A site that mixes charged side chains with exposed aromatic rings sets a binder two chemical tasks. It has to cover the oily surfaces, and it has to offer partners to any polar groups it takes out of water. The site here is on 5-formyltetrahydrofolate cyclo-ligase from Megasphaera, and the binder is an 85-residue miniprotein.

The target sequence: MLSKKELRKAMNDRLHQLTEGEKAAASAAVCAHLAALPQYQQARSIMAFLHMPDEVSLDGLIQQALADGKEVYVPVCVDKQRIEGRRLYTLEQAVCGAYGIRTAPPDNPRIEADELDVIFVPGLAFDAKGHRLGHGAAYYDRFLAGKGRAAAIAAAWDVQLVPDVPVEAHDIVMTDIVTDKQHLVIHP

The starting binder: MEKEVILTIAQEPLHVKIEELGLYISPTSLGFLYVSVDEDGEYSELNFPPAAPGEPITEKDEDFEVTATLKDKKLTLNIKKLEKQ

Predicted starting complex, target first:
């Protein structure tokens, strides 16, 4: 079994091999699968990440959620250790700031994890037990610790499913994992 | 040393791949992501939050300490390899 560091390296190498066309097609499939979920359809509030180049793009899902009249929040750092959700009224509001980074306007409403119905969660790798390997800073692990009853649904490309993710004390288990090819239910 | 390297990157958007250095930089809604693998196979992945122009931000893991400063549309990285153990 790989360590977290070894697994991050292996996954980074794997994801860099995907073409933009493969990423776009897989992301569209993930968005379609997420939009069909009862948890999505019943949700009044969702949190969706604004993808990095090697993450599933949820832009299509964000557009759909806004058209469906849902409240959409995106992650924003409040300090070096914590994130919160900040309201996004249109995808165009997530215009790039410094470094080309998409973010929500600073005066838009904020939300904490326990007020959300569904949280779509990014990660570098996931396993069939609902474990998630994130990018080092533990932002989502801290945020999800406060989620209460919110569904924590991993949104990933199927190539991000691995046999085993190393577990540590602060790691939060996903309720579901949705990929371009499948839907894994971990906590009904 | 050659345990301390300074790089200046003037690319926008900040989506940079420097394969000779094993270095990748990507923007996020949370700032930017720094990923490196050196010639010894040492892997580092650091998340930098947004900062004011010219404000240095330092992030580290067990292998590297990296200070990032954005000024005049240039990202300067001071990359320091830490002692193992």
């Amino acid at each position: 079994m790989l360590s977290k560091k070894e697994l991050r390296k292996a996954m980074n190498d794997r994801l860099h091999q995907l073409t933009e066309g493969e990423k776009a097609a897989a992301s569209a499939a993930v968005c379609a699968h997420l939009a069909a979920l009862p948890q999505y359809q019943q949700a009044r509030s969702i949190m969706a990440f604004l993808h990095m180049p090697d993450e599933v793009s949820l832009d299509g899902l964000i557009q759909q959620a806004l058209a469906d009249g849902k409240e959409v929040y995106v992650p924003v750092c409040v300090d070096k250790q914590r994130i919160e959700g900040r309201r996004l009224y249109t995808l165009e509001q997530a215009v790039c700031g410094a470094y080309g980074i998409r973010t929500a306007p600073p005066d838009n409403p904020r939300i904490e994890a326990d007020e959300l119905d569904v949280i779509f969660v990014p990660g570098l790798a996931f396993d069939a037990k609902g474990h998630r390997l994130g990018h080092g800073a533990a932002y989502y692990d801290r945020f999800l610790a406060g989620k209460g009853r919110a569904a924590a649904i991993a949104a990933a490309w199927d190539v991000q499913l691995v046999p085993d993710v190393p577990v540590e004390a602060h790691d939060i288990v996903m309720t579901d994992i949705v990929t371009d090819k499948q839907h894994l239910v971990i906590h009904p | 040393m050659e345990k301390e390297v300074i790089l200046t990157i003037a690319q926008e958007p900040l989506h940079v791949k420097i394969e000779e250095l094993g270095l990748y930089i990507s923007p996020t809604s949370l700032g930017f992501l720094y990923v490196s693998v050196d010639e010894d196979g040492e892997y580092s992945e650091l998340n930098f939050p947004p900062a004011a122009p010219g404000e240095p931000i330092t992030e580290k893991d067990e292998d590297f300490e990296v200070t990032a400063t954005l000024k005049d549309k240039k990202l300067t990285l001071n990359i320091k390899k830490l002692e193992k153990q």

All structures and outcomes here are computed predictions, and none has been confirmed by experiment. Each candidate is compared with the parent sequence, the best design up to that point.

What happens with Val37Tyr + Glu59His, in binder strands 4 and 6? The modelled interface deteriorates. In the parent, Val37 grazes target Lys9 and Glu59 grazes target Lys80, while the candidate has no reliable placement. Adding a bulky ring or removing a negative charge near a lysine could each be responsible.

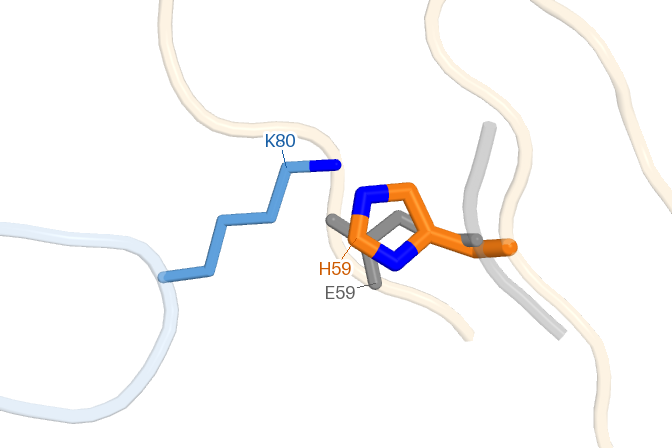
Glu59His on the parent's pose near target Lys80, with the old side chain gray, the new one orange and the target blue. In every panel, a dashed line is a polar contact in that particular model; the text counts only contacts that most of the models share.

How does Thr28Ile + Glu45Lys fare, in strands 3 and 5? Predicted affinity decreases. The parent's Thr28 rests against target Met52, and its Glu45 hydrogen-bonds to target His135. The new contacts are uncertain, but a positive charge may be unwelcome near the target helix bearing Lys5, Arg8 and Lys9. The isoleucine could also contribute.

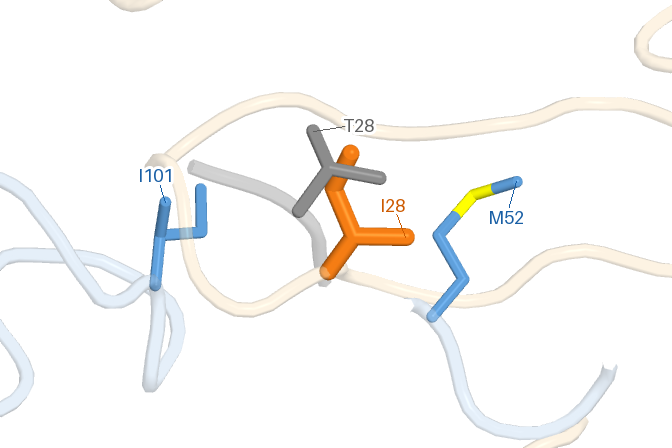
Thr28Ile on the parent's pose, with target Met52 and Ile101.

What does Glu59Trp do alone? It lowers predicted affinity, and the binder has no dependable pose. Although Glu59 only brushes target Lys80, opposite charges attract without close packing, so a large neutral ring may forfeit a useful attraction.

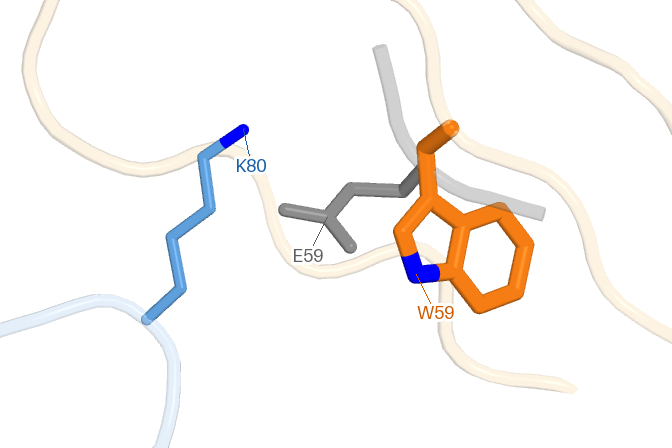
Glu59Trp on the parent's pose, beside target Lys80.

And Leu33Asn, in strand 4? The modelled interface deteriorates. Leu33 lies against target Met52 and His135, whereas the asparagine version cannot be placed with confidence. A polar amide is probably a poor substitute for a hydrocarbon side chain against these surfaces.

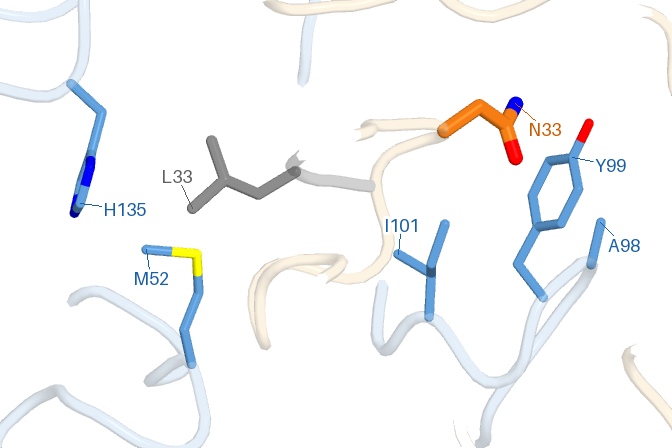
Leu33Asn on the parent's pose, among target Met52, Tyr99, Ile101 and His135.

What comes of Tyr24Ser + Val35Pro, in strands 3 and 4? Predicted affinity falls. Binder Tyr24 leans on target His16, and Val35 just reaches target Asn12. The candidate's pose is unresolved, but serine lacks the ring's reach, and proline removes a backbone hydrogen-bond donor that the sheet may need.

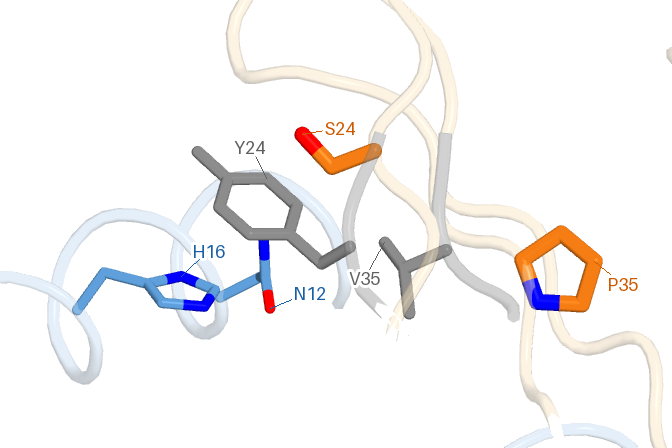
Tyr24Ser + Val35Pro on the parent's pose, with target Asn12 and His16.

How about Ser29Phe + Gly31Val, where a loop leads into strand 4? The result is a poorer modelled interface. Ser29 sits against target Leu50 and Gly31 skims target Ile101. No trustworthy arrangement emerges once both are enlarged, so the extra bulk may crowd the site, or the turn may need glycine's flexibility.

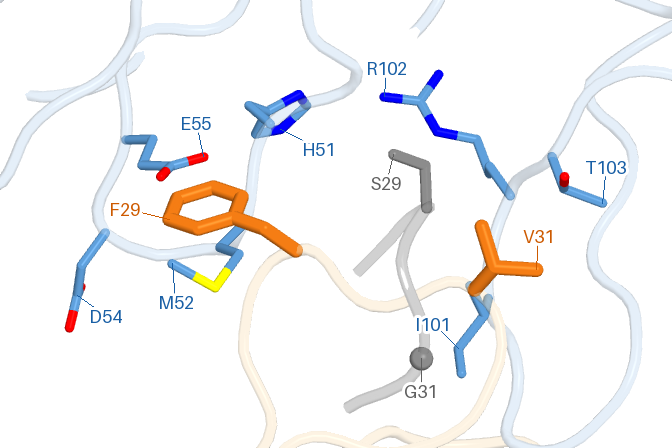
Ser29Phe + Gly31Val on the parent's pose, near target Met52, Asp54, Glu55 and Ile101.

What follows from Glu45Lys + Leu70Phe? Predicted affinity decreases. Leu70, in binder strand 7, contacts target Ala98 and Tyr99, but where the phenylalanine would settle is unclear. Both candidates with Lys45 do worse, which casts suspicion on the charge reversal without isolating it.

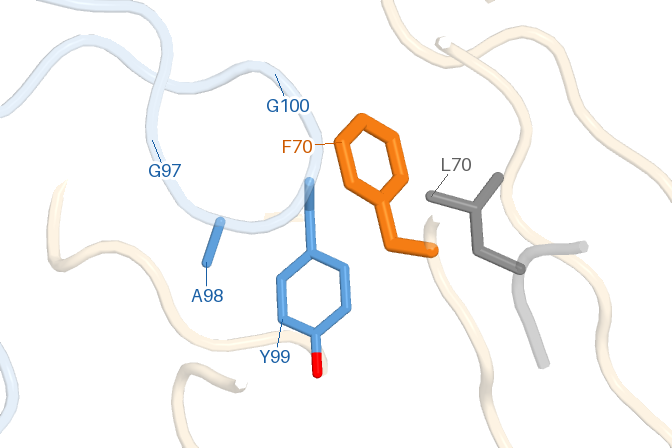
Leu70Phe with target Gly97, Ala98, Tyr99 and Gly100.

Where does Val35Gln + Glu45Tyr lead? The modelled interface deteriorates, so the starting binder remains the parent sequence. With no credible pose, the fate of the contacts with target Asn12 and His135 is unknown. Losing the acid at binder position 45 is again a possible cause, as is losing a valine well suited to a strand.

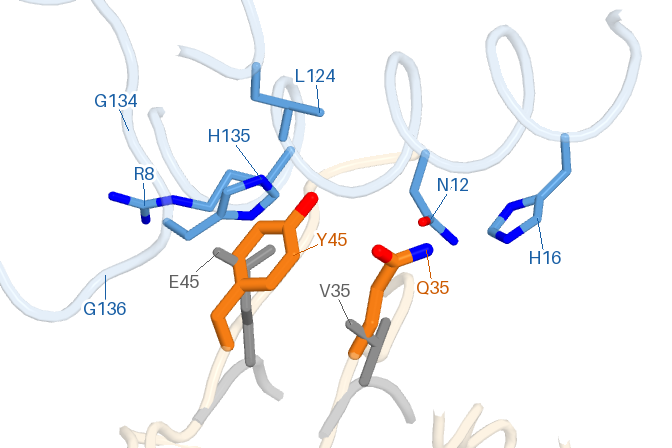
Val35Gln + Glu45Tyr on the parent's pose, near target Arg8, Asn12, His16 and His135.

What is the effect of Leu30Ala, in the loop between strands 3 and 4? Predicted affinity increases greatly, and this candidate becomes the parent sequence. Leu30 presses against target Pro75, Val76, Cys77, Ile83 and Tyr139, while alanine only brushes that region.

The contacts also shift elsewhere. Binder Pro13 meets target Pro53, and binder His15 gains a hydrogen bond to target Asp54. Binder Leu33 and Glu45 stop packing against target His135, and binder Tyr43 leaves target Arg8. Leu33 now lies on target Tyr99, and Glu45 forms a salt bridge with Arg8. A plausible reading is that the leucine, for all its local contacts, keeps the rest of the binder from seating well.

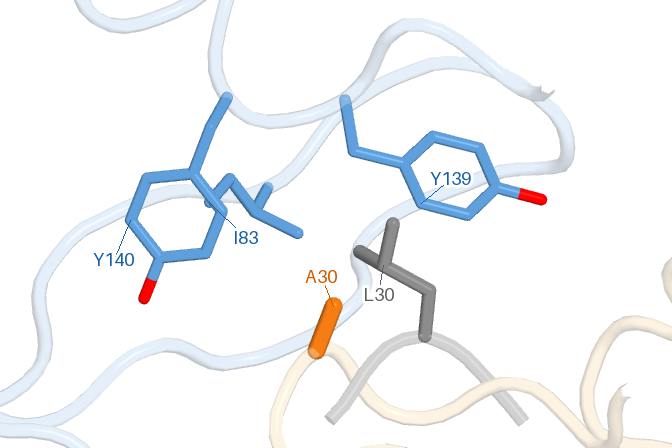
Leu30Ala with target Ile83, Tyr139 and Tyr140, the old binder laid onto the new pose.

How does this parent respond to Leu33His? The modelled interface deteriorates sharply. Leucine's packing against target Tyr99 gives way to a complex with no reliable pose. Asparagine and histidine both do worse here, on different parents, which suggests that the position needs a nonpolar side chain of roughly leucine's shape.

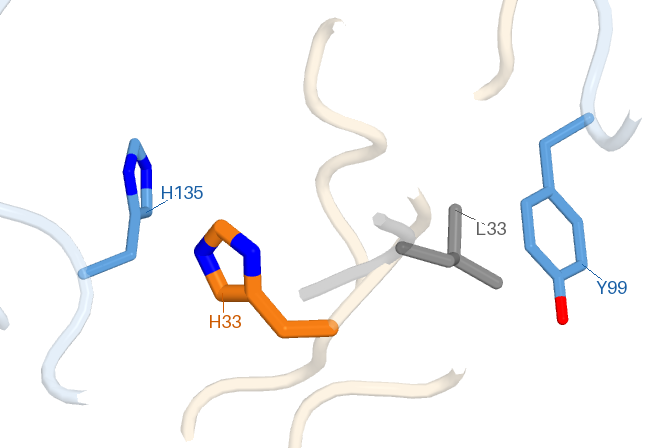
Leu33His on the parent's pose, with target Tyr99 and His135.

What about Glu45Asp + Leu70Trp? The modelled interface improves, and both replacements are carried forward. The shorter Asp45 keeps the salt bridge to target Arg8 while giving up glutamate's packing against Lys5 and Arg8. Trp70 covers target Ala98 and Tyr99, where leucine in this parent meets only Tyr99. Binder Leu75 also gains contact with Tyr99, and binder Tyr43 gains a hydrogen bond to target Asn12. A broader nonpolar surface with the charge preserved could explain the gain, though neither replacement can be credited alone.

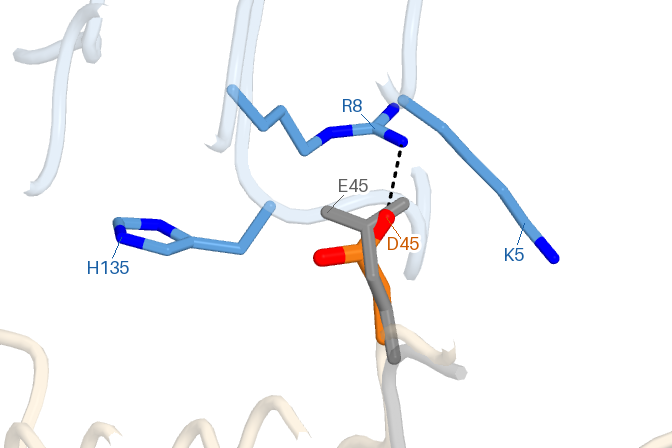
Glu45Asp with target Lys5, Arg8 and His135.

What does Phe32Ser + Tyr43Ala do, in strands 4 and 5? Predicted affinity stays about the same, and the parent sequence is kept. Phe32 lies against target His135 and Tyr139, and serine retains only Tyr139. Ala43 loses tyrosine's packing against target Lys5 and Lys9 and its hydrogen bond to Asn12, but keeps the backbone hydrogen bond to Lys5. Binder Ala30 gains contact with Tyr139. The two rings seem dispensable in this combination, although opposing effects could be cancelling.

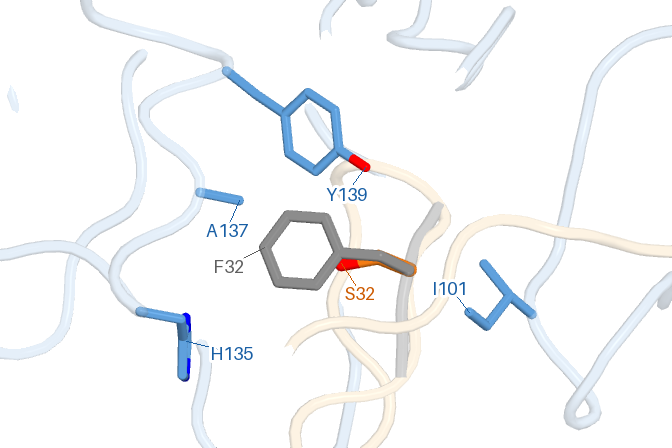
Phe32Ser with target Ile101, His135, Ala137 and Tyr139.

How does Phe32His compare? The modelled interface is rated much the same, and the replacement is not kept. Histidine preserves the contacts with target His135 and Tyr139 and adds Ala137, while binder Ala30 picks up target Tyr140. A more polar ring apparently serves here, but the extra contacts bring no clear benefit.

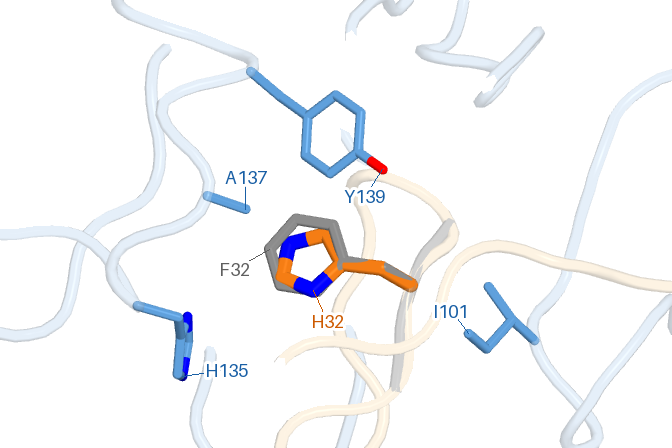
Phe32His among target Ile101, His135, Ala137 and Tyr139.

And Phe32Ala? Predicted affinity decreases. Alanine keeps target Tyr139 and loses His135. Although binder Ala30 gains Tyr139, binder Tyr24 parts from target His16 and binder Ser26 loses its hydrogen bond to target Asp54. The serine candidate also gives up His135 with no net cost, so the local contacts do not explain this result. The more distant losses may matter more.

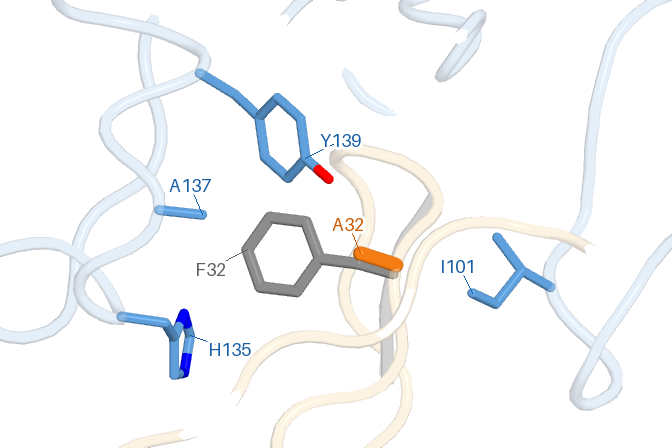
Phe32Ala beside target Ile101, His135, Ala137 and Tyr139.

What happens with Tyr34Trp, in strand 4? There is little change in predicted affinity, and the parent sequence stands. Tyr34 hydrogen-bonds to target Asn12 and touches His135. Tryptophan lies against Arg8, Asn12 and His135 without that bond, and binder Tyr43 loses its hydrogen bonds to target Lys5 and Asn12. Wider packing may roughly offset the lost polar contacts.

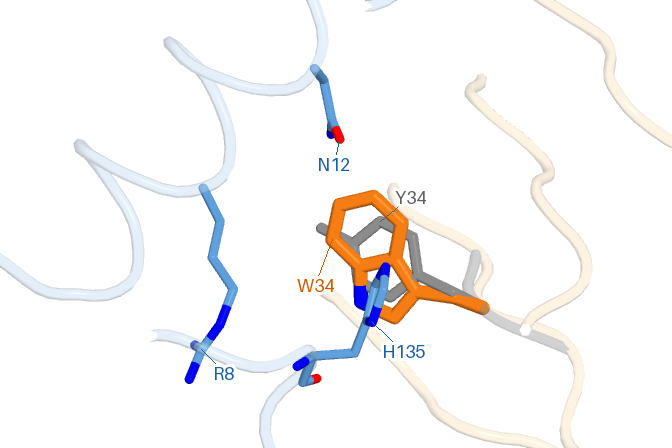
Tyr34Trp with target Arg8, Asn12 and His135.

The best design overall carries Leu30Ala + Glu45Asp + Leu70Trp. Its interface is modelled with confidence, and its predicted affinity is far higher than that of the starting binder.

Its sequence: MEKEVILTIAQEPLHVKIEELGLYISPTSAGFLYVSVDEDGEYSDLNFPPAAPGEPITEKDEDFEVTATWKDKKLTLNIKKLEKQ

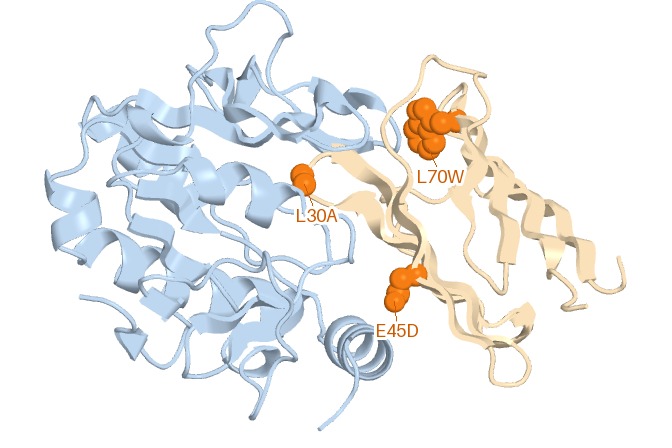
The whole final complex, with the target pale blue, the binder pale orange and the side chains of Ala30, Asp45 and Trp70 as orange spheres.

Against this target, the predictions most clearly favor a small side chain at binder position 30, where alanine in the final design makes a backbone-to-backbone hydrogen bond with target Cys77. They also favor nonpolar cover for target Tyr99, supplied by binder Leu14, Leu33, Trp70 and Leu75, with the firmest evidence for Leu33.

Around these, the modelled binder meets positive charges with acids: its Asp45, Asp38 and Glu59 pair with target Arg8, Lys9 and Lys80, respectively. Binder His15, Tyr24 and Ser26 hydrogen-bond to target Asp54, as binder Ser29 does to target Glu55. Near target His135 there is some freedom, since binder position 32 accepts phenylalanine or histidine and position 34 accepts tyrosine or tryptophan.

The predictions argue against leucine at binder position 30, polar residues at 33, alanine at 32 and tryptophan at 59. From paired replacements only, they also discourage losing the acid at 45, enlarging 29 and 31 together, and combining serine at 24 with proline at 35. Above all, they favor judging a replacement by the whole interface, because a side chain that touches more of the target does not always make a better design.